# Designing a minibinder for a MIP18 family-like protein

The target is a MIP18 family-like domain-containing protein from Chloroflexota.

Target sequence: MSEETRNEQEQSQNTSQVTPEQLAEAIRENLRQVVDPEIGLDLVTLGLIKHILVEENRVEMHMLLTTPFCPYAPWLVQQAKEKIAQVVPDREVHVEVLPEPWDPSMMEDPGLLGFGPGMEW

Starting binder: SYAMSRRIDRLERRLKRAIRRGDERRIWRLLDEIRRTKRNNPGISLRSQLRLARLIIVAELSIMEVQAARAAAQ

Computed backbone of the complex, before any changes:
Amino acid sequence: MSEETRNEQEQSQNTSQVTPEQLAEAIRENLRQVVDPEIGLDLVTLGLIKHILVEENRVEMHMLLTTPFCPYAPWLVQQAKEKIAQVVPDREVHVEVLPEPWDPSMMEDPGLLGFGPGMEW
Amino acid sequence: SYAMSRRIDRLERRLKRAIRRGDERRIWRLLDEIRRTKRNNPGISLRSQLRLARLIIVAELSIMEVQAARAAAQ
Repeated sequence: MSEETRNEQEQSQNTSQVTPEQLAEAIRENLRQVVDPEIGLDLVTLGLIKHILVEENRVEMHMLLTTPFCPYAPWLVQQAKEKIAQVVPDREVHVEVLPEPWDPSMMEDPGLLGFGPGMEW
Repeated sequence: SYAMSRRIDRLERRLKRAIRRGDERRIWRLLDEIRRTKRNNPGISLRSQLRLARLIIVAELSIMEVQAARAAAQ
């Protein structure tokens, strides 16, 4: 009784008690499928995802672009929306591009493109 | 290949020189040339693709720096 009841509560909690933080992490990981076609690296590797705000009926994501000169900005936004919707198909998805400048120090590993100590331009 | 690597080396030297001089127009032309090189050669090695991506980023950041410097001087 005790062991079976504990397993059912744990299983029910796992399927019905996903926290906003767990959803945000799942969304962030799914966004690794969105590749900047000019750079050839995904949004997470590039450090372009600033905030993921998960609410009951919607998700809001704030992102940067590597440059204000990017011709692919609308396409990247649409791709990001689609990947977020894969994780939370029952919620509205809003993606906003922030005006803040990006720089390579925001990458997960700036050394991937040769930025960092000893690899200066 | 050696040819692509040498082509990237030349693009890098030309970009460094344009940046050192603050020559925004030349940086823009080099950015366009680097973009075309990457776009027109999708089958090059990952290392070469990443080298070209780095040059694109450096050119773009340099343009923003030149523009900011001009705005601050006005």

All structures and outcomes here are computed predictions, unverified by experiment.

## 1. Glu60Leu

Glu60, in the binder's third helix, rests against the target's Thr67 and Phe69, close to the like-charged target Glu38. Is Glu60Leu likely to harm binding?

Result: Yes, it is likely harmful. Leucine keeps the Thr67 contact but loses Phe69. Removing the charge repulsion is apparently not enough, and this spot may prefer a polar side chain.

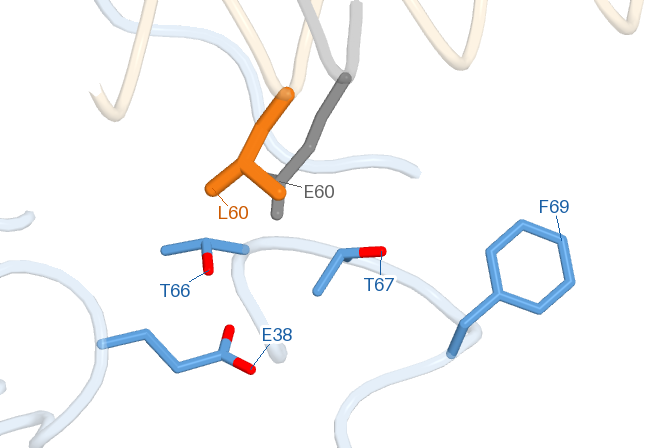
Glu60Leu beside target Glu38, Thr66, Thr67 and Phe69, with the old side chain gray, the new one orange and target residues blue. The close-ups each come from a single predicted structure, whose polar contacts are dashed; some don't hold up in repeat predictions, and the text doesn't count them.

## 2. Val58Phe + Gln67Lys

In the same helix, Val58 touches the target's Phe115 and Trp121, while Gln67 grazes target Phe69. Would you keep this variant or drop it?

Result: Drop it; predicted binding suffers. Lys67 settles against Phe69, but Phe58 keeps only Trp121. Its ring may be too bulky for valine's space, though the paired changes leave the cause open.

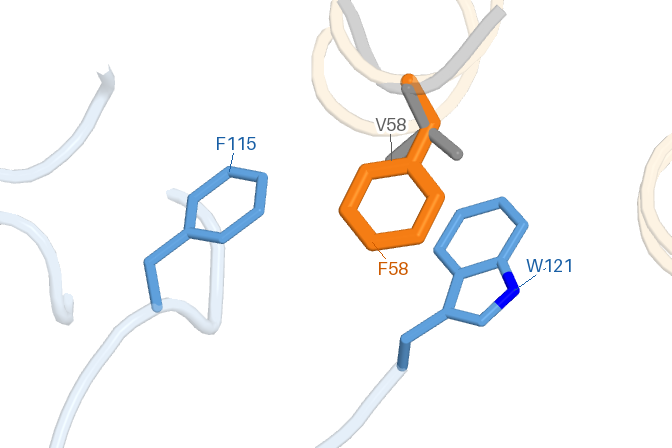
Val58Phe with target Phe115 and Trp121.

## 3. Met64Gln

The binder's Met64 lies against Pro68 and Phe69 in a target loop. Would Met64Gln bind less well than the working design?

Result: No, it is predicted to bind better, and joins the working design. Glutamine keeps both contacts, and binder Ile19 now reaches target Trp121. An amide may suit a partly exposed site, but the local contacts don't explain the gain.

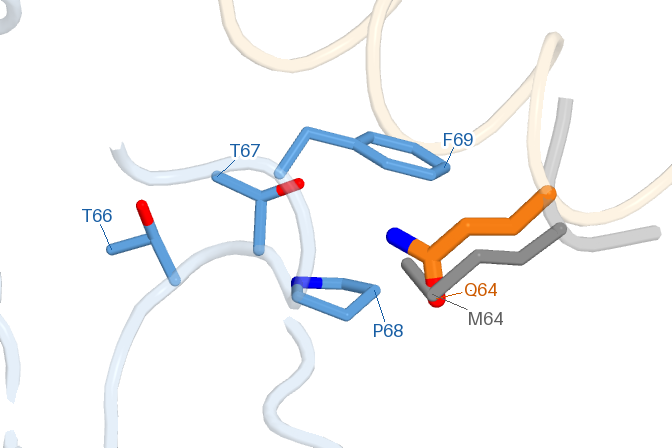
Met64Gln with target Thr66, Thr67, Pro68 and Phe69.

## 4. Arg54Leu

Arg54, in the binder's third helix, hydrogen-bonds to the backbone of target Leu113 and Gly114 and leans on Leu113 and Phe115. Does Arg54Leu favor binding or disfavor it?

Result: It strongly disfavors binding in the model. Leucine touches target Phe115 and Met119, but its side chain cannot make hydrogen bonds. Arginine's grip on the loop backbone is probably what is missed.

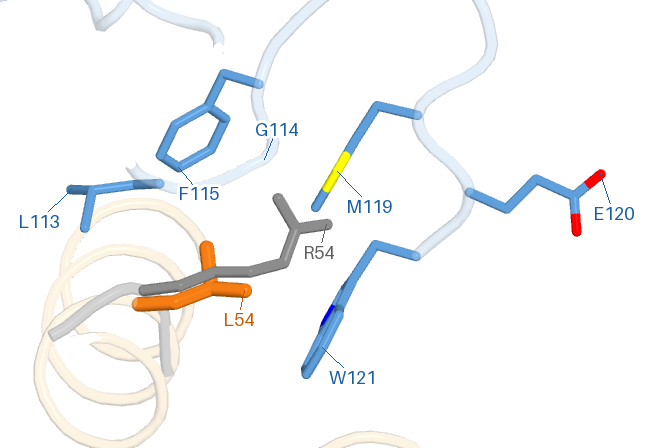
Arg54Leu with target Leu113, Gly114, Phe115, Met119, Glu120 and Trp121.

## 5. Arg35Tyr

Arg35, in the binder's second helix, lies against target Glu38 and forms a salt bridge with it. Is Arg35Tyr a better binder, a worse one or equivalent?

Result: Equivalent, by prediction, so arginine stays. Tyrosine touches and hydrogen-bonds to Glu38, while binder Ala53 picks up target Leu113. The salt bridge appears replaceable.

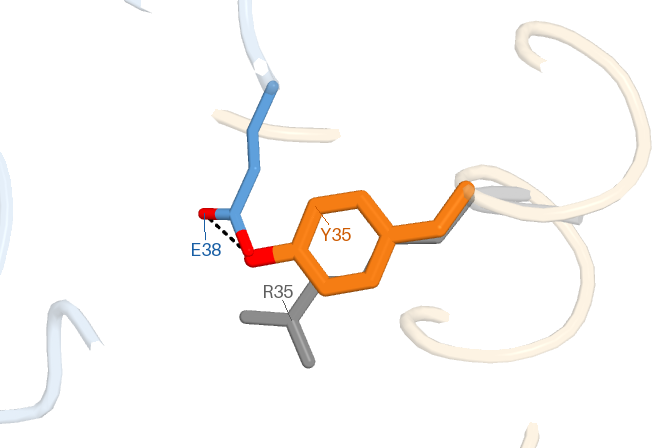
Arg35Tyr with target Glu38.

## 6. Leu55Met

Leu55, in the binder's third helix, touches Trp121, the target's last residue. Would binding be better or worse after Leu55Met?

Result: Neither; it is expected to be similar, and leucine stays. Methionine makes no lasting target contact, suggesting that this particular touch on Trp121 contributes little.

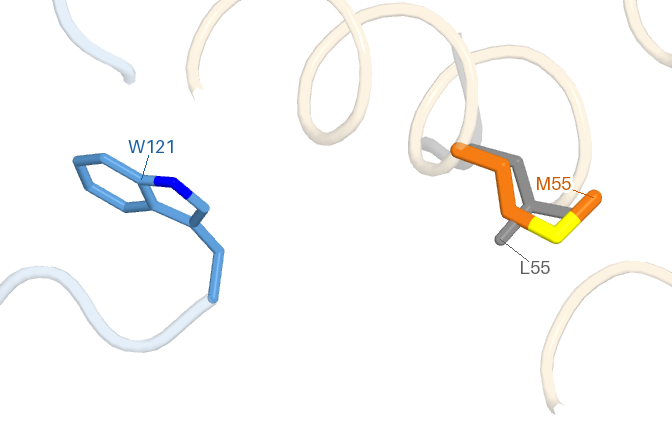
Leu55Met with target Trp121.

## 7. Lys16Val + Gln64Leu

Lys16, in the binder's first helix, meets target Trp121, and Gln64 meets target Pro68 and Phe69. Is this pair of substitutions likely to harm binding?

Result: Yes, it is likely harmful. Leu64 keeps both loop contacts, but Val16 loses Trp121, as do binder Glu12, Leu15 and Leu55. Either that broad loss or the return to a hydrophobic side chain at 64 could be responsible.

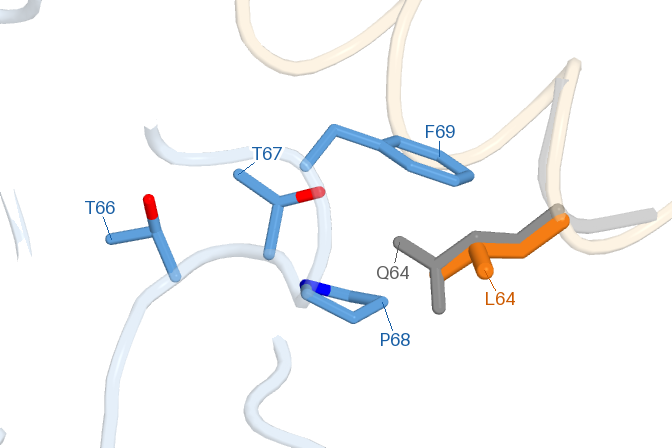
Gln64Leu with target Thr66, Thr67, Pro68 and Phe69.

## 8. Ala53Val + Ile63Met

In the binder's third helix, Ala53 sits against target Ile39 and Ile63 against target Phe69. Would you keep this variant or drop it?

Result: Drop it; predicted binding suffers badly. Val53 adds target Leu113 to its Ile39 contact, but Met63 and binder Trp28 both lose Phe69. Crowding at 53, poorer cover for Phe69, or both may be at work.

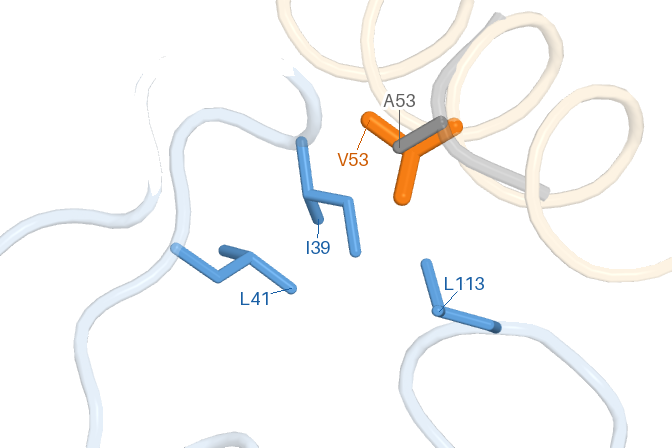
Ala53Val with target Ile39, Leu41 and Leu113.

## 9. Lys38Glu

The binder's Lys38, in its second helix, rests against the target's Glu38 and Ile39. Would Lys38Glu bind less well than the working design?

Result: Yes, far less well, the model predicts. The new glutamate only brushes the target loop from Pro37 to Gly40. It brings negative charge near the target's own Glu38, and repulsion probably loosens the fit.

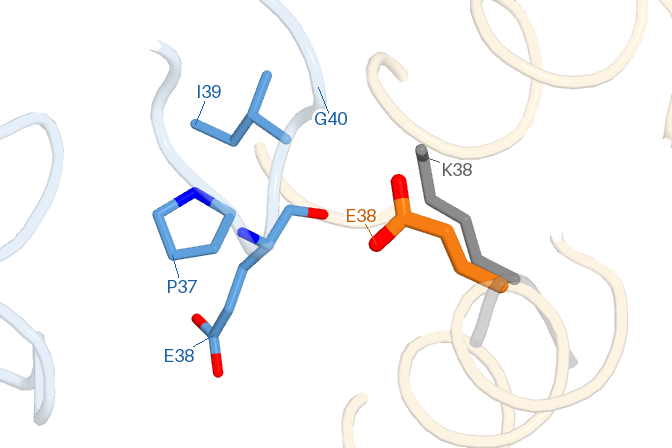
Binder Lys38Glu with target Pro37, Glu38, Ile39 and Gly40.

## 10. Leu15Ala

Leu15, in the binder's first helix, touches target Trp121. Does Leu15Ala favor binding or disfavor it?

Result: Neither, the prediction suggests, and leucine stays. Alanine still reaches Trp121, so the larger side chain seems unnecessary for this contact.

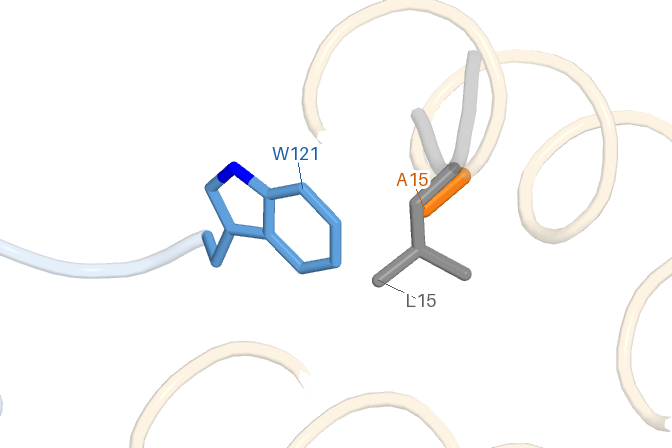
Leu15Ala with target Trp121.

## 11. Leu46Glu + Glu60His

Leu46, early in the binder's third helix, has no stable target contact. Glu60 touches target Thr67 and remains near target Glu38. Is this variant better, worse or equivalent?

Result: It is a better predicted binder, and both substitutions enter the working design. Glu46 also stays clear of the target, and His60 keeps Thr67. Histidine may relieve the repulsion while remaining polar, unlike leucine in trial 1. Neither substitution is tested alone, so the credit cannot be assigned.

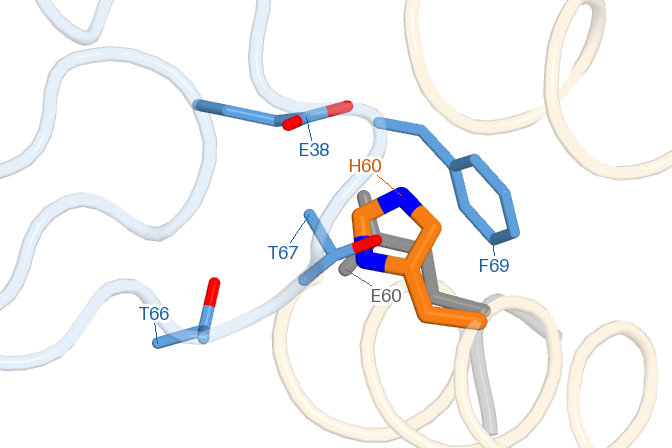
Glu60His with target Glu38, Thr66, Thr67 and Phe69.

## 12. Gln67Lys

The binder's Gln67 now lies against target Phe69. Would binding be better or worse after Gln67Lys on its own?

Result: Neither; predicted binding is similar, and glutamine stays. Lysine touches the same ring, so either long polar side chain seems to serve. This points to Val58Phe as the likelier problem in trial 2, although the working design has since changed.

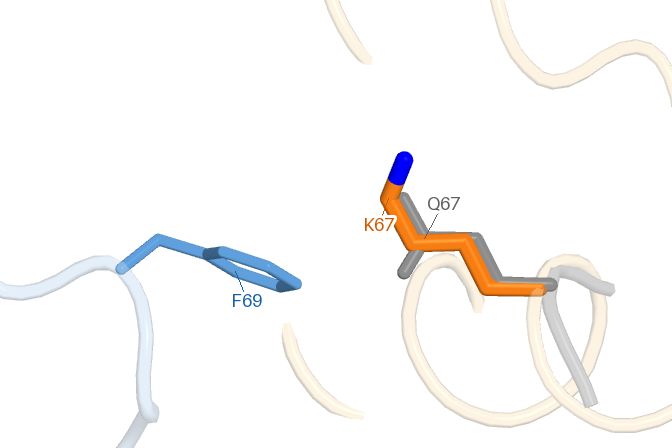
Gln67Lys with target Phe69.

## 13. Ile63Met

The binder's Ile63 also touches target Phe69. Is Ile63Met alone likely to harm binding?

Result: Yes, it is likely harmful. Met63 and binder Gln64 both lose Phe69, and binder Ile19 loses target Trp121. A new hydrogen bond from Gln64 to the backbone of target Thr66 does not compensate. Branched isoleucine probably supports the ring better than flexible methionine. The loss is smaller than in trial 8, hinting that Ala53Val adds harm there.

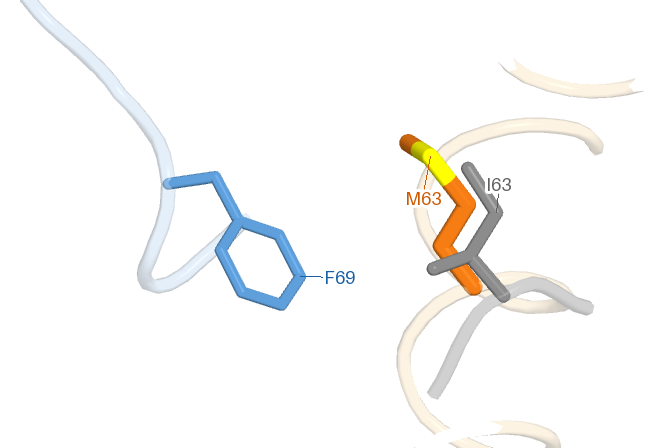
Ile63Met with target Phe69.

## 14. Arg54Glu

The binder's Arg54 now hydrogen-bonds to the backbone of target Leu113, Gly114 and Glu120, and lies against Leu113 and Phe115. Would you keep Arg54Glu or drop it?

Result: Drop it; modelled binding falls sharply. Glutamate still touches Leu113 and Phe115 and hydrogen-bonds to target Trp121, but the backbone bonds disappear. Like leucine, it cannot donate to backbone carbonyls, which plausibly explains both losses.

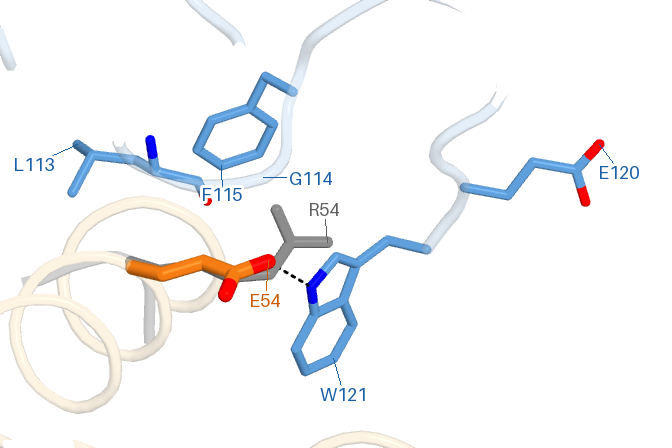
Arg54Glu with target Leu113, Gly114, Phe115, Glu120 and Trp121.

## 15. Gln49Ala

Gln49, in the binder's third helix, makes no persistent contact with the target. Would Gln49Ala bind less well than the working design?

Result: No, it is expected to bind about as well, and glutamine stays. Alanine makes no lasting contact either, consistent with a position outside the interface.

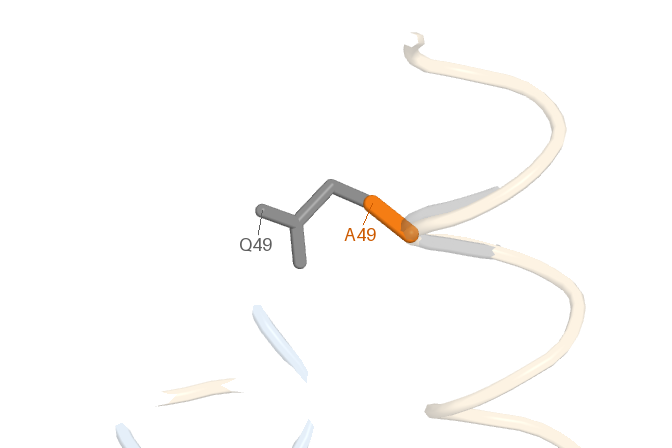
Gln49Ala, with no target residue near enough to be drawn.

## 16. Arg35Leu

The binder's Arg35 still rests on target Glu38 and makes its salt bridge. Does Arg35Leu favor binding or disfavor it?

Result: It favors predicted binding, and leucine joins the working design. Leu35 touches Glu38 without the bridge. Elsewhere, binder His60 gains target Phe69, while binder Ile56 loses target Ile39. As with tyrosine, the charge seems dispensable, and compact, helix-friendly leucine may let the neighboring side chains settle better.

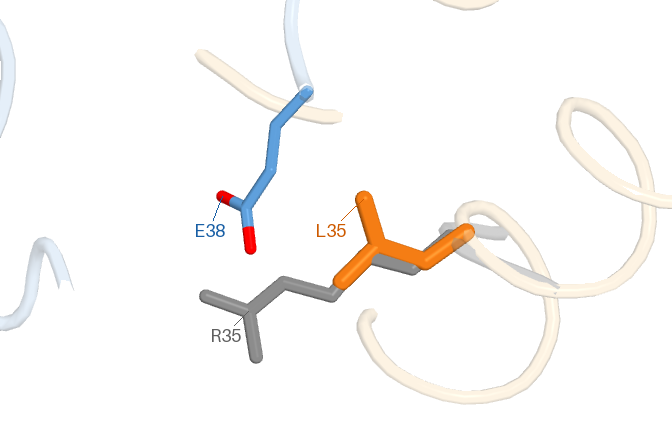
Arg35Leu with target Glu38.

## 17. Lys38Glu + Ala53Gln

The binder's Lys38 and Ala53 both touch target Ile39, from the second and third helices respectively. Is this variant better, worse or equivalent?

Result: It is a far worse predicted binder. The model cannot place it reliably on the target, so there are no contacts to interpret. Lys38Glu is very damaging alone in trial 9, which leaves the effect of Ala53Gln unknown.

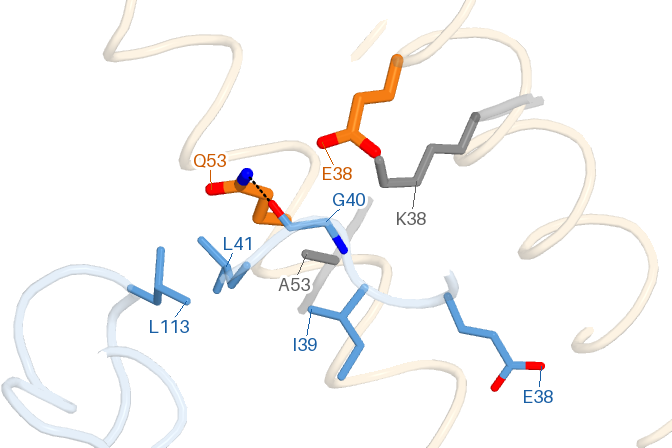
Binder Ala53Gln and Lys38Glu with target Glu38, Ile39, Gly40, Leu41 and Leu113.

## What this target wants from a binder

The best design carries Arg35Leu + Leu46Glu + Glu60His + Met64Gln. It is predicted to bind far better than the starting binder, with a confidently modelled interface.

Final binder: SYAMSRRIDRLERRLKRAIRRGDERRIWRLLDEILRTKRNNPGISERSQLRLARLIIVAHLSIQEVQAARAAAQ

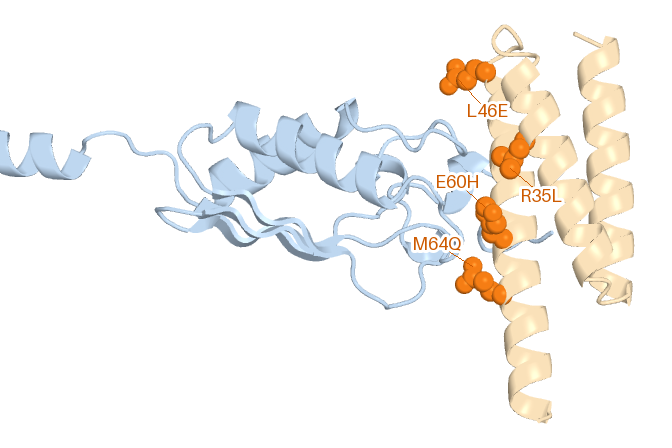
The final complex, with the target pale blue, the binder pale orange and side chains that differ from the start as orange spheres.

The predictions favor an interface carried by the binder's third helix, with help from the second. Arg54 stands out for its hydrogen bonds to the backbone of target Leu113 and Gly114. Around it, aliphatic side chains meet a hydrophobic surface: Val58 touches target Phe115 and Trp121, and Ala53 touches target Ile39. The untested Leu50, Ile57 and Leu61 extend this patch to target Trp102, Pro104, Leu112 and Leu113.

Target Phe69 gathers the binder's Trp28, His60, Ile63, Gln64 and Gln67. Here the predictions favor branched isoleucine at 63, polar glutamine at 64 and, with Glu46 alongside, histidine at 60. Near target Glu38 and Ile39, they favor lysine at binder position 38 and leucine at 35, where no salt bridge seems needed. Binder positions 15, 49, 55 and 67 tolerate the changes tried.

The predictions argue against losing Arg54, putting an acid at binder position 38, or using leucine at 60 or methionine at 63. Extra bulk at 53 or 58 also looks risky, though that evidence comes only from paired substitutions.